# Mutating a minibinder against a Sphingobacterium lipocalin family protein

Target, a lipocalin family protein from Sphingobacterium: MMKKKHTIMGILMLAMIFGLNGCKEEKNGVEPEATLAGSWVFQSSIFDGVKENYGHSCSSKKDYVEFKSGGELNNVIYEEDCSEDVDKGTYSIDGDKVTLRSADIGTETYTFKISGKTLTMEQPGEVTTLVRK

Starting minibinder: GRKAYLTVRDGKPSFSPSRKGVEAMSLDGDRASVRFRRRKPGSVTVSPAPQKTPPPPEILSYRVDDDNVVSLAARLLDLARPSRVSIDLD

The predicted pose of the binder on its target:
């Protein structure tokens, strides 16, 4: 019985989209700038078609999310007095989707895309843009 | 001041893109209550966040319960479209 391997073509399309540079220096199997792992500074969001810049409260430090290679995450917020508030959690990746879990986030799933130093995370009606730290 | 965006999507509330300054949220009958991490007494403003189709103003009613808790009408959870409310403190 013959069956077409449509899954293989779909995987190749995803790899080509996220692996434009192709060169790997890390052991994670993809270029570090093409992976979710690392730290990403909040930049802006578009909600219901309206863009708004992210409001960082500390004048000298910016809020960011850190995705550790082992599946841990840190959601790092700086208050107006620049004191640090870290919400620790986990994340998991399924294709182009990431699920984040923490006390502050709850459980949320996003469609994500990485292009160079830019990460976008999408839910219905919302696109959040982050920049690699 | 502090600003939190409460986003309602498919009847479920969440804070997006981050829970800056938010300690907890609970649903309590006809109220959605948000507890903020340490706040002195001050003004609170609840308004539509920037969006093309803002929620109706009548569902943005709120009260301040204690120094750190803001309560909103749970009717905001019945919105059919994704909607976002800004909660601004001081």
């Amino acid at each position: 019985m013959m069956k077409k391997k449509h899954t293989i073509m779909g995987i190749l399309m995803l790899a080509m989209i996220f692996g434009l540079n192709g060169c790997k220096e890390e052991k994670n199997g993809v270029e570090p700038e093409a992976t979710l792992a690392g730290s990403w500074v909040f930049q802006s969001s578009i909600f219901d078609g309206v863009k708004e810049n992210y409001g960082h409260s500390c004048s000298s430090k910016k809020d960011y999310v850190e995705f550790k290679s082992g599946g841990e995450l840190n959601n790092v917020i700086y208050e107006e007095d620049c004191s640090e508030d870290v919400d620790k959690g986990t994340y998991s990746i399924d294709g182009d989707k990431v699920t984040l879990r923490s006390a502050d986030i709850g459980t949320e799933t996003y469609t994500f895309k990485i292009s160079g130093k830019t990460l976008t995370m999408e839910q219905p009606g919302e696109v959040t843009t982050l920049v690699r730290k | 001041g502090r600003k939190a965006y409460l986003t309602v999507r498919d009847g479920k509330p969440s804070f997006s893109p981050s829970r800056k300054g938010v300690e907890a949220m609970s649903l309590d009958g006809d109220r959605a209550s948000v507890r903020f991490r340490r706040r002195k007494p001050g003004s609170v403003t609840v308004s539509p966040a920037p969006q093309k189709t803002p929620p109706p103003p009548e569902i943005l009613s709120y009260r301040v319960d204690d120094d750190n808790v803001v309560s909103l009408a749970a009717r905001l959870l019945d919105l059919a479209r994704p909607s976002r409310v800004s909660i601004d403190l001081d």

All structures and binding effects here are computed estimates from structure prediction, and none was measured.

## 1. Positions 9, 52 and 82

The first candidate changed R to L at position 9, K to R at position 52 and P to M at position 82, and the modelled interaction became far weaker. In the starting binder, R9 on strand 1 hydrogen-bonded to the target's Q123 and P124 backbone and formed a salt bridge with E126. In the binder's loops, the K52 backbone bonded to the target's D48, and P82 rested against the target's F47. Leucine cannot make arginine's polar contacts, a plausible cost, but the mutant could not be placed reliably and no mutation was isolated. The starting design remained the running best.

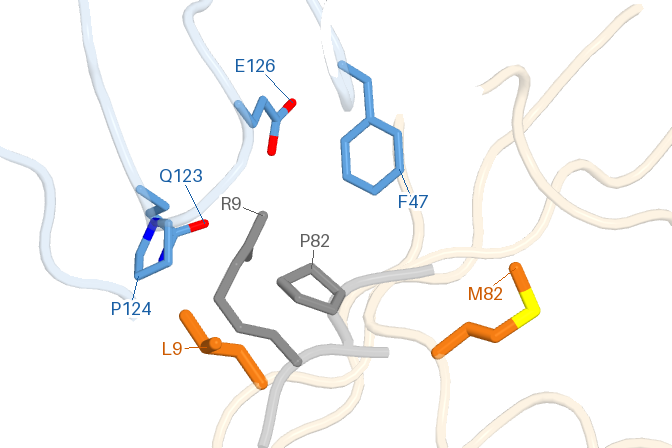
R to L at position 9 and P to M at 82, overlaid on the earlier pose near target F47, Q123 and E126, with old side chains gray, new ones orange and target residues blue. Here and below, any dashes link polar atoms that lie close in one sampled model; a bond that most other predictions lack is treated as absent in the text.

## 2. Positions 37, 50 and 82

With R to Q at position 37, P to I at position 50 and P to D at position 82, the binder underperformed badly in silico. R37, on strand 4, had no lasting target contact, whereas the loop prolines lay against the target's V50 and F47. Aspartate is a poor partner for an aromatic ring, although any of the mutations could have left the binding mode uncertain.

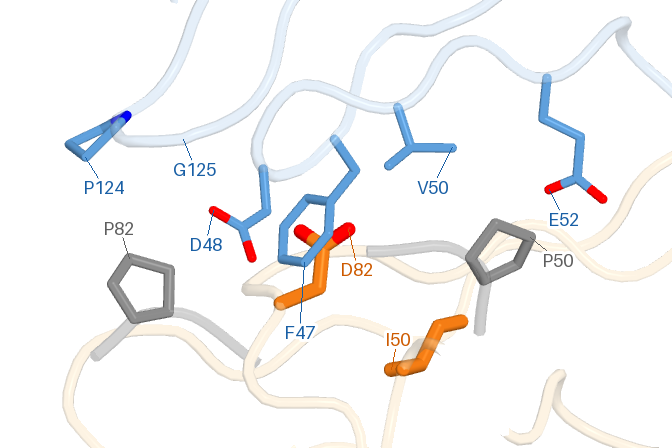
P to I at position 50 and P to D at 82, overlaid on the earlier pose near target V50 and F47.

## 3. Position 63

R to E at position 63 greatly weakened the modelled interaction. This strand 6 residue had made no persistent contact, so the contacts do not explain why a reliable complex was lost. Reversing a charge may have been costly opposite such an acidic surface.

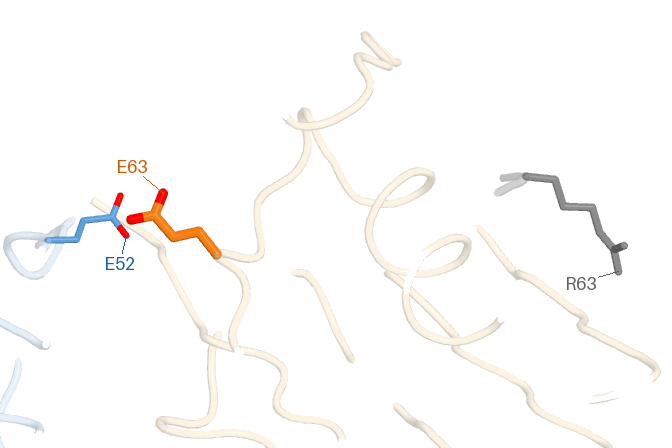
R to E at position 63, overlaid on the earlier pose with target E52.

## 4. Positions 50, 51 and 53

This candidate combined P to S at position 50, Q to D at position 51 and T to D at position 53. It underperformed by a wide margin in silico. The original binder loop lay along the target's F47, D48 and V50, with the T53 backbone bonded to D48. The new aspartates could have repelled D48, but the complex was too uncertain to confirm this.

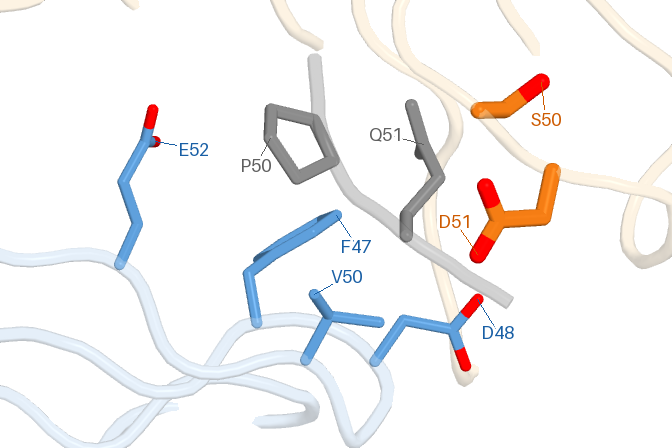
P to S at position 50 and Q to D at 51, overlaid on the earlier pose near target F47, D48 and V50.

## 5. Position 21

The modelled interaction was much weaker after G to K at position 21. The loop glycine had no regular partner on the target, and the mutant found no dependable placement. Glycine permits backbone angles that lysine disfavors, so a distorted loop is one possible cause.

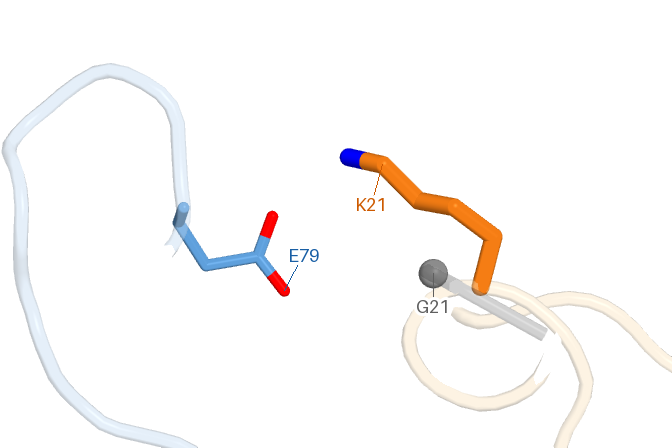
G to K at position 21, overlaid on the earlier pose with target E79.

## 6. Position 51

Q to S at position 51 gave a candidate that underperformed severely in silico. The loop glutamine had leaned against the target's F47 and D48, and without it no clear binding mode emerged. This version of the loop may have depended on glutamine's particular fit.

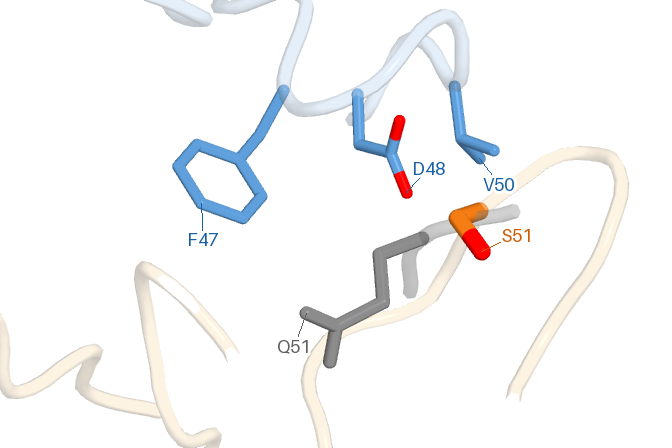
Q to S at position 51, overlaid on the earlier pose near target F47 and D48.

## 7. Position 18

Changing S to H at position 18 made the modelled interaction far weaker. The loop serine had only grazed the target's I77. A bulky ring may not have fitted there, though the mutant's placement was too doubtful to show a clash.

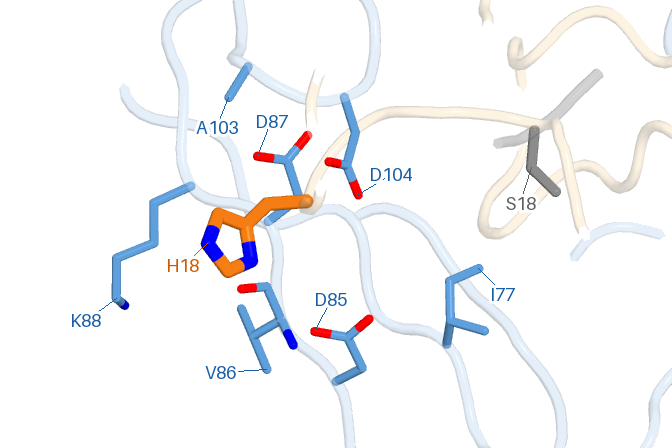
S to H at position 18, overlaid on the earlier pose near target I77, D85 and D104.

## 8. Positions 9, 20 and 83

The mutations were R to E at position 9, K to R at position 20 and S to P at position 83. Together they underperformed heavily in silico. The binder's K20, in a loop, had no consistent contact, and S83 on strand 8 just brushed the target's F47. Glutamate at position 9 could have repelled the target's E126, and proline could have disrupted the strand. The unreliable complex did not separate these possibilities.

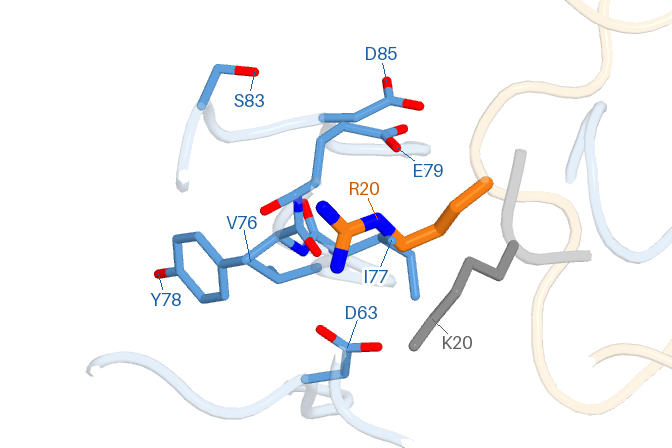
K to R at position 20, overlaid on the earlier pose near target E79 and D85.

## 9. Position 84

R to K at position 84 sharply weakened the modelled interaction. From strand 8, the arginine had lain against the target's F47 while forming a salt bridge with E126. Lysine kept the charge, yet gave no trustworthy complex. Arginine's longer reach and flat guanidinium group were probably needed to serve both partners.

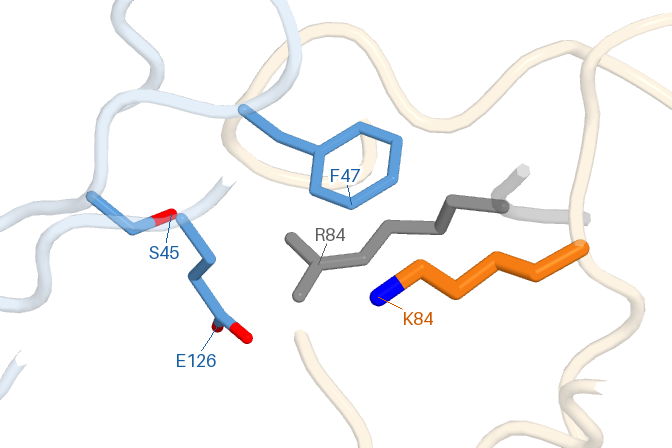
R to K at position 84, overlaid on the earlier pose near target F47 and E126.

## 10. Position 37

A candidate with R to H at position 37 underperformed in silico. Neither residue made lasting contact with the target from strand 4, so direct contacts offer no explanation. Histidine is mostly neutral and may have reduced long-range attraction to the acidic target.

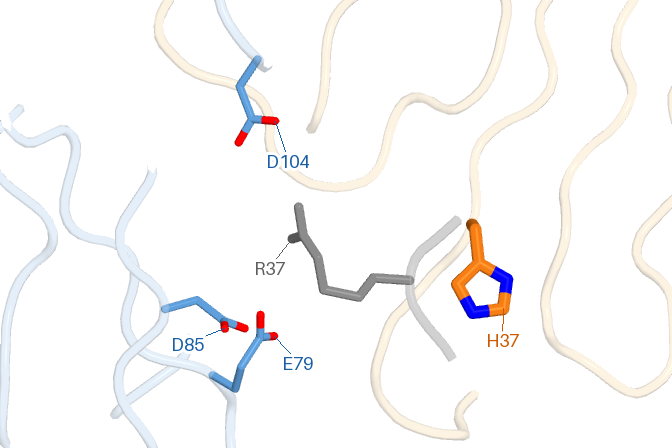
R to H at position 37, with target E79, D85 and D104.

## 11. Positions 19, 50 and 84

R to Q at position 19, P to T at position 50 and R to K at position 84 left the modelled interaction much weaker, with no credible placement. The binder's loop residue R19 had bonded to the target's A103 backbone and rested on D104, while P50 had met the target's V50. Lysine at position 84 had already been damaging alone, so little could be inferred about the other mutations.

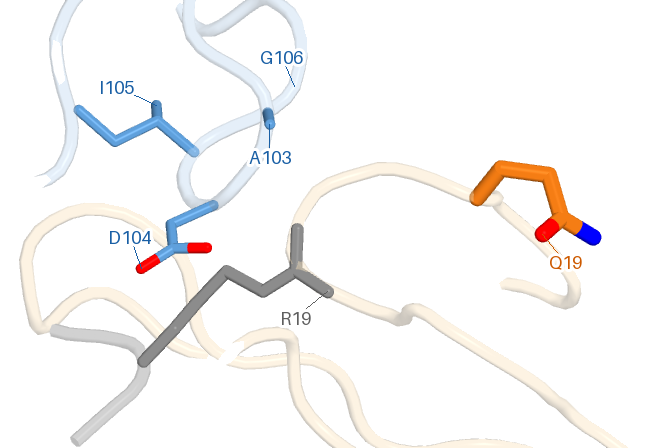
R to Q at position 19, overlaid on the earlier pose near target A103 and D104.

## 12. Position 51

With Q to R at position 51, the binder underperformed greatly in silico. Arginine might have paired with the target's D48, but glutamine's contacts with F47 and D48 gave way to an unresolved complex. In this background, neither a shorter nor a longer side chain had substituted for glutamine.

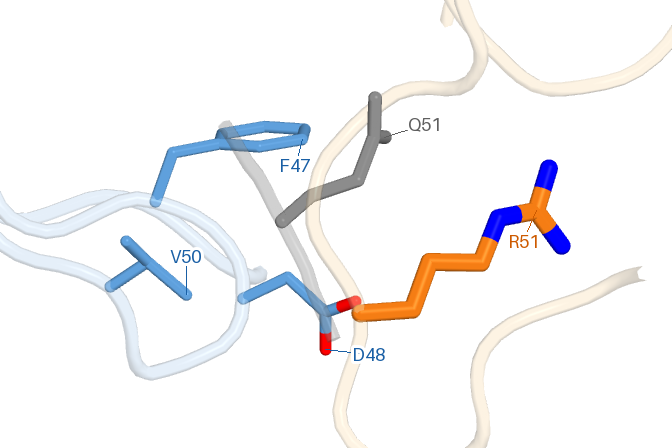
Q to R at position 51, overlaid on the earlier pose near target F47 and D48.

## 13. Position 52

The modelled interaction became far weaker with K to F at position 52. Phenylalanine lay against the target's D48, but the loop's backbone hydrogen bond from this position vanished and the binder moved. The binder's K20 gained a backbone bond to the target's D104. However, K3 lost its salt bridge to the target's E52, and Q51 left the target's F47 and D48. The ring apparently displaced a loop that needed to sit precisely.

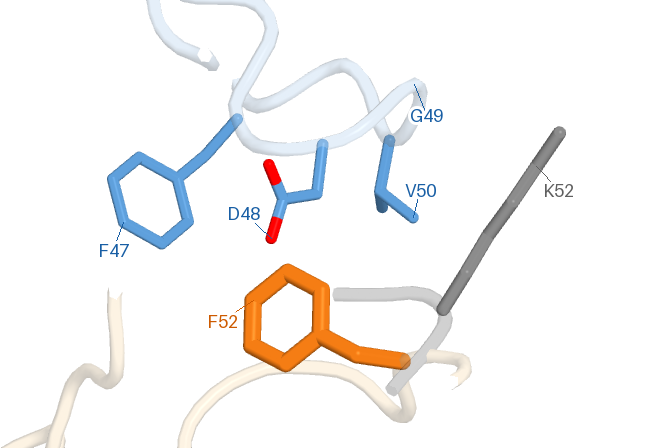
K to F at position 52, with target F47, D48 and G49.

## 14. Position 82

P to R at position 82 underperformed drastically in silico. The loop proline had sat against the target's F47, and the mutant could not be positioned with any certainty. Methionine and aspartate had also appeared here in much weaker candidates, but this mutation stood alone. Proline's rigidity or compact nonpolar ring probably mattered.

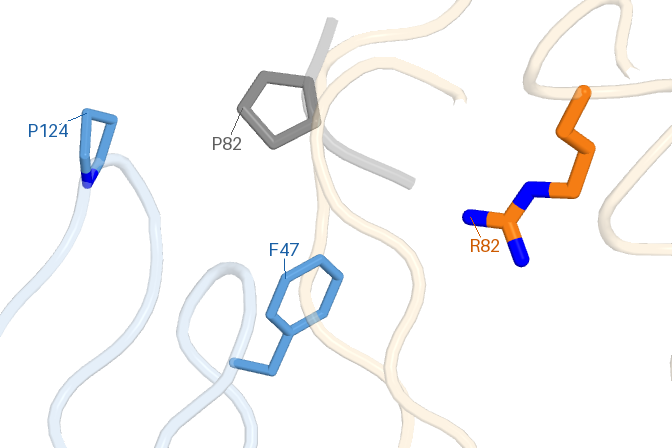
P to R at position 82, overlaid on the earlier pose near target F47 and P124.

## 15. Positions 2, 16 and 19

This candidate carried R to E at position 2, S to P at position 16 and R to E at position 19. Its modelled interaction was very much weaker, and its placement unclear. The binder's R2 and S16, on strands 1 and 2, had no stable contacts, whereas R19 had engaged the target's A103 and D104. Charge repulsion and a proline-disrupted strand were both possible causes.

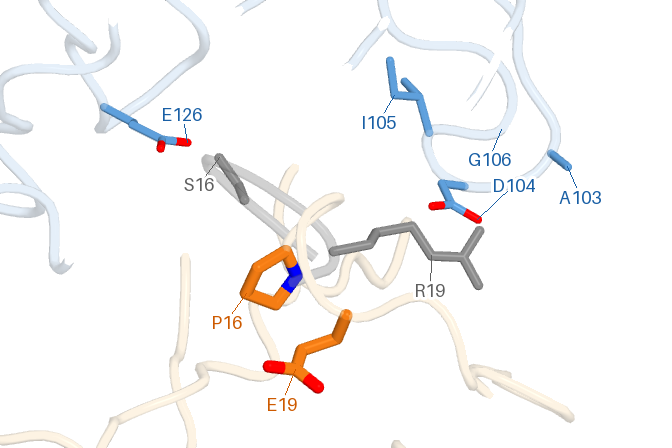
R to E at position 19 and S to P at 16, overlaid on the earlier pose near target A103, D104 and E126.

## 16. Position 73

A to S at position 73 strengthened the modelled interaction, and the candidate became the running best. Neither side chain engaged the target from strand 7. The binder nevertheless settled differently, with R19 gaining a backbone-to-backbone hydrogen bond to the target's D104 and contact with G106. The benefit therefore seemed indirect.

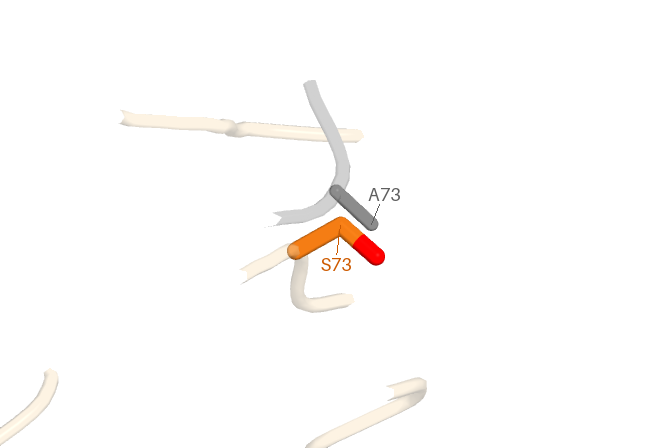
A to S at position 73, with no target residue near enough to draw.

## 17. Position 79

Added to the S73 design, L to P at position 79 outperformed it in silico and was carried forward. This loop position stayed out of contact with the target. Elsewhere, the binder's R2 bonded to the target's Y78 backbone and P82 reached the target's G125, although the salt bridge from K40 to the target's E80 was lost. Proline may have stiffened the loop leading to P82.

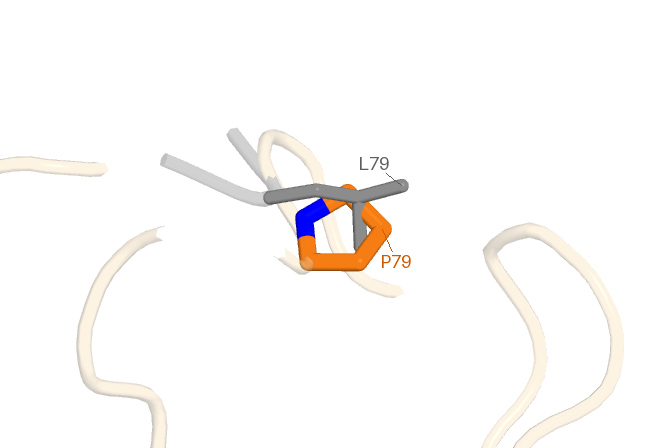
L to P at position 79, with no target residue within drawing distance.

## 18. Positions 15, 39 and 51

Next came F to M at position 15, R to H at position 39 and Q to R at position 51. The modelled interaction grew stronger, making this candidate the running best. Position 15, on strand 2, remained without a target partner. In a loop, H39 still touched the target's E79 but lacked arginine's salt bridges to E79 and D85. R51 gave up the target's F47 and formed a salt bridge with D48.

The binder's G1 backbone also bonded to the target's S57 and E80, and K12 paired with the target's E108, while P82 left the target's G125. No mutation could be credited individually. Since R51 alone had greatly weakened the starting design's modelled interaction, its effect probably depended on the other changes.

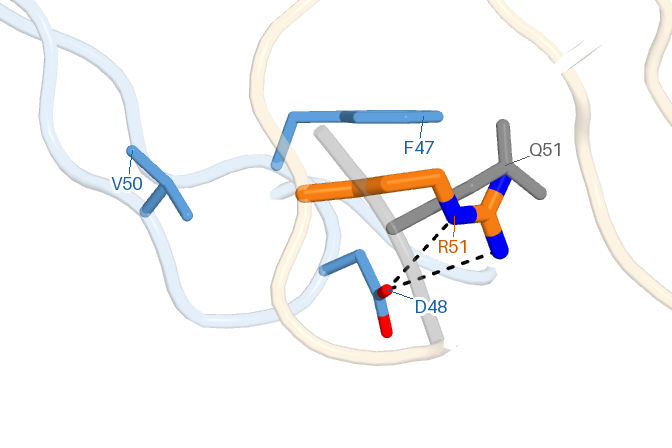
Q to R at position 51, with target F47, D48 and V50.

## 19. Position 14

S to Y at position 14 left the modelled interaction essentially unchanged, and the mutation was not kept. On strand 2, serine had only skimmed the target's E108, whereas tyrosine lay against it. An aromatic ring against a charged side chain apparently added little.

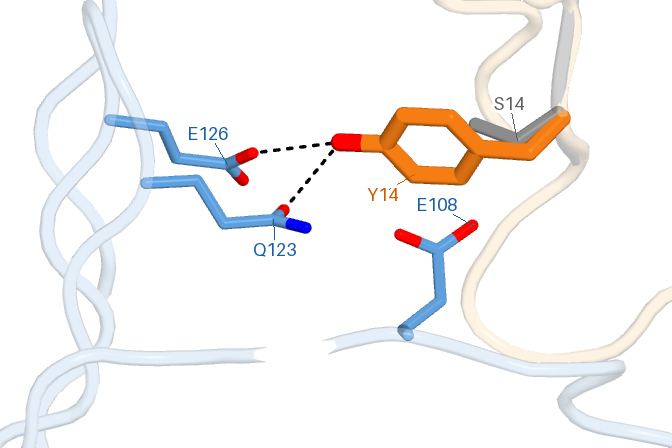
S to Y at position 14, with target E108, Q123 and E126.

## The final design and the target's preferences

Candidate 18 was the overall best, carrying M15, H39, R51, S73 and P79. It far outperformed the starting design in silico, with a confidently predicted interface.

Final minibinder: GRKAYLTVRDGKPSMSPSRKGVEAMSLDGDRASVRFRRHKPGSVTVSPAPRKTPPPPEILSYRVDDDNVVSLSARLLDPARPSRVSIDLD

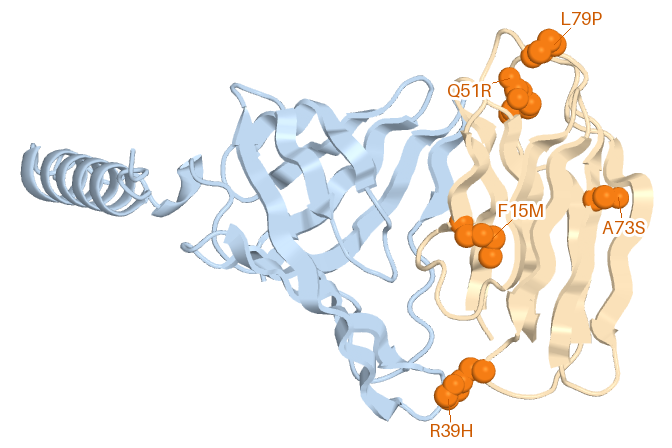
The final complex, with the target pale blue, the binder pale orange and side chains that differ from the start as orange spheres.

The predictions favored basic side chains facing the target's acidic residues. In the final binder, R2 paired with the target's D63, K3 with E52, K12 with E108, K20 with D85, K40 with E80, R51 with D48, and both R9 and R84 with E126. Position 84 called specifically for arginine, which also covered the target's F47. Arginines at positions 9 and 19 additionally bonded to the target's backbone, though neither was tested alone.

The predictions also favored compact nonpolar contacts and precisely shaped loops. The binder's P17, P50 and P82 rested on the target's Y54, V50 and F47, respectively, while the backbone at positions 52 and 53 held the target's D48. Serine at position 73 and proline at 79 helped without contacting the target.

Every candidate that introduced an acidic residue underperformed in silico, yet extra positive charge was no guarantee: lysine at position 21 and arginine at 82 were strongly disfavored, and arginine at 51 was tolerated only in a changed background. The predictions likewise argued against rings at positions 18 and 52, serine at 51 and histidine at 37.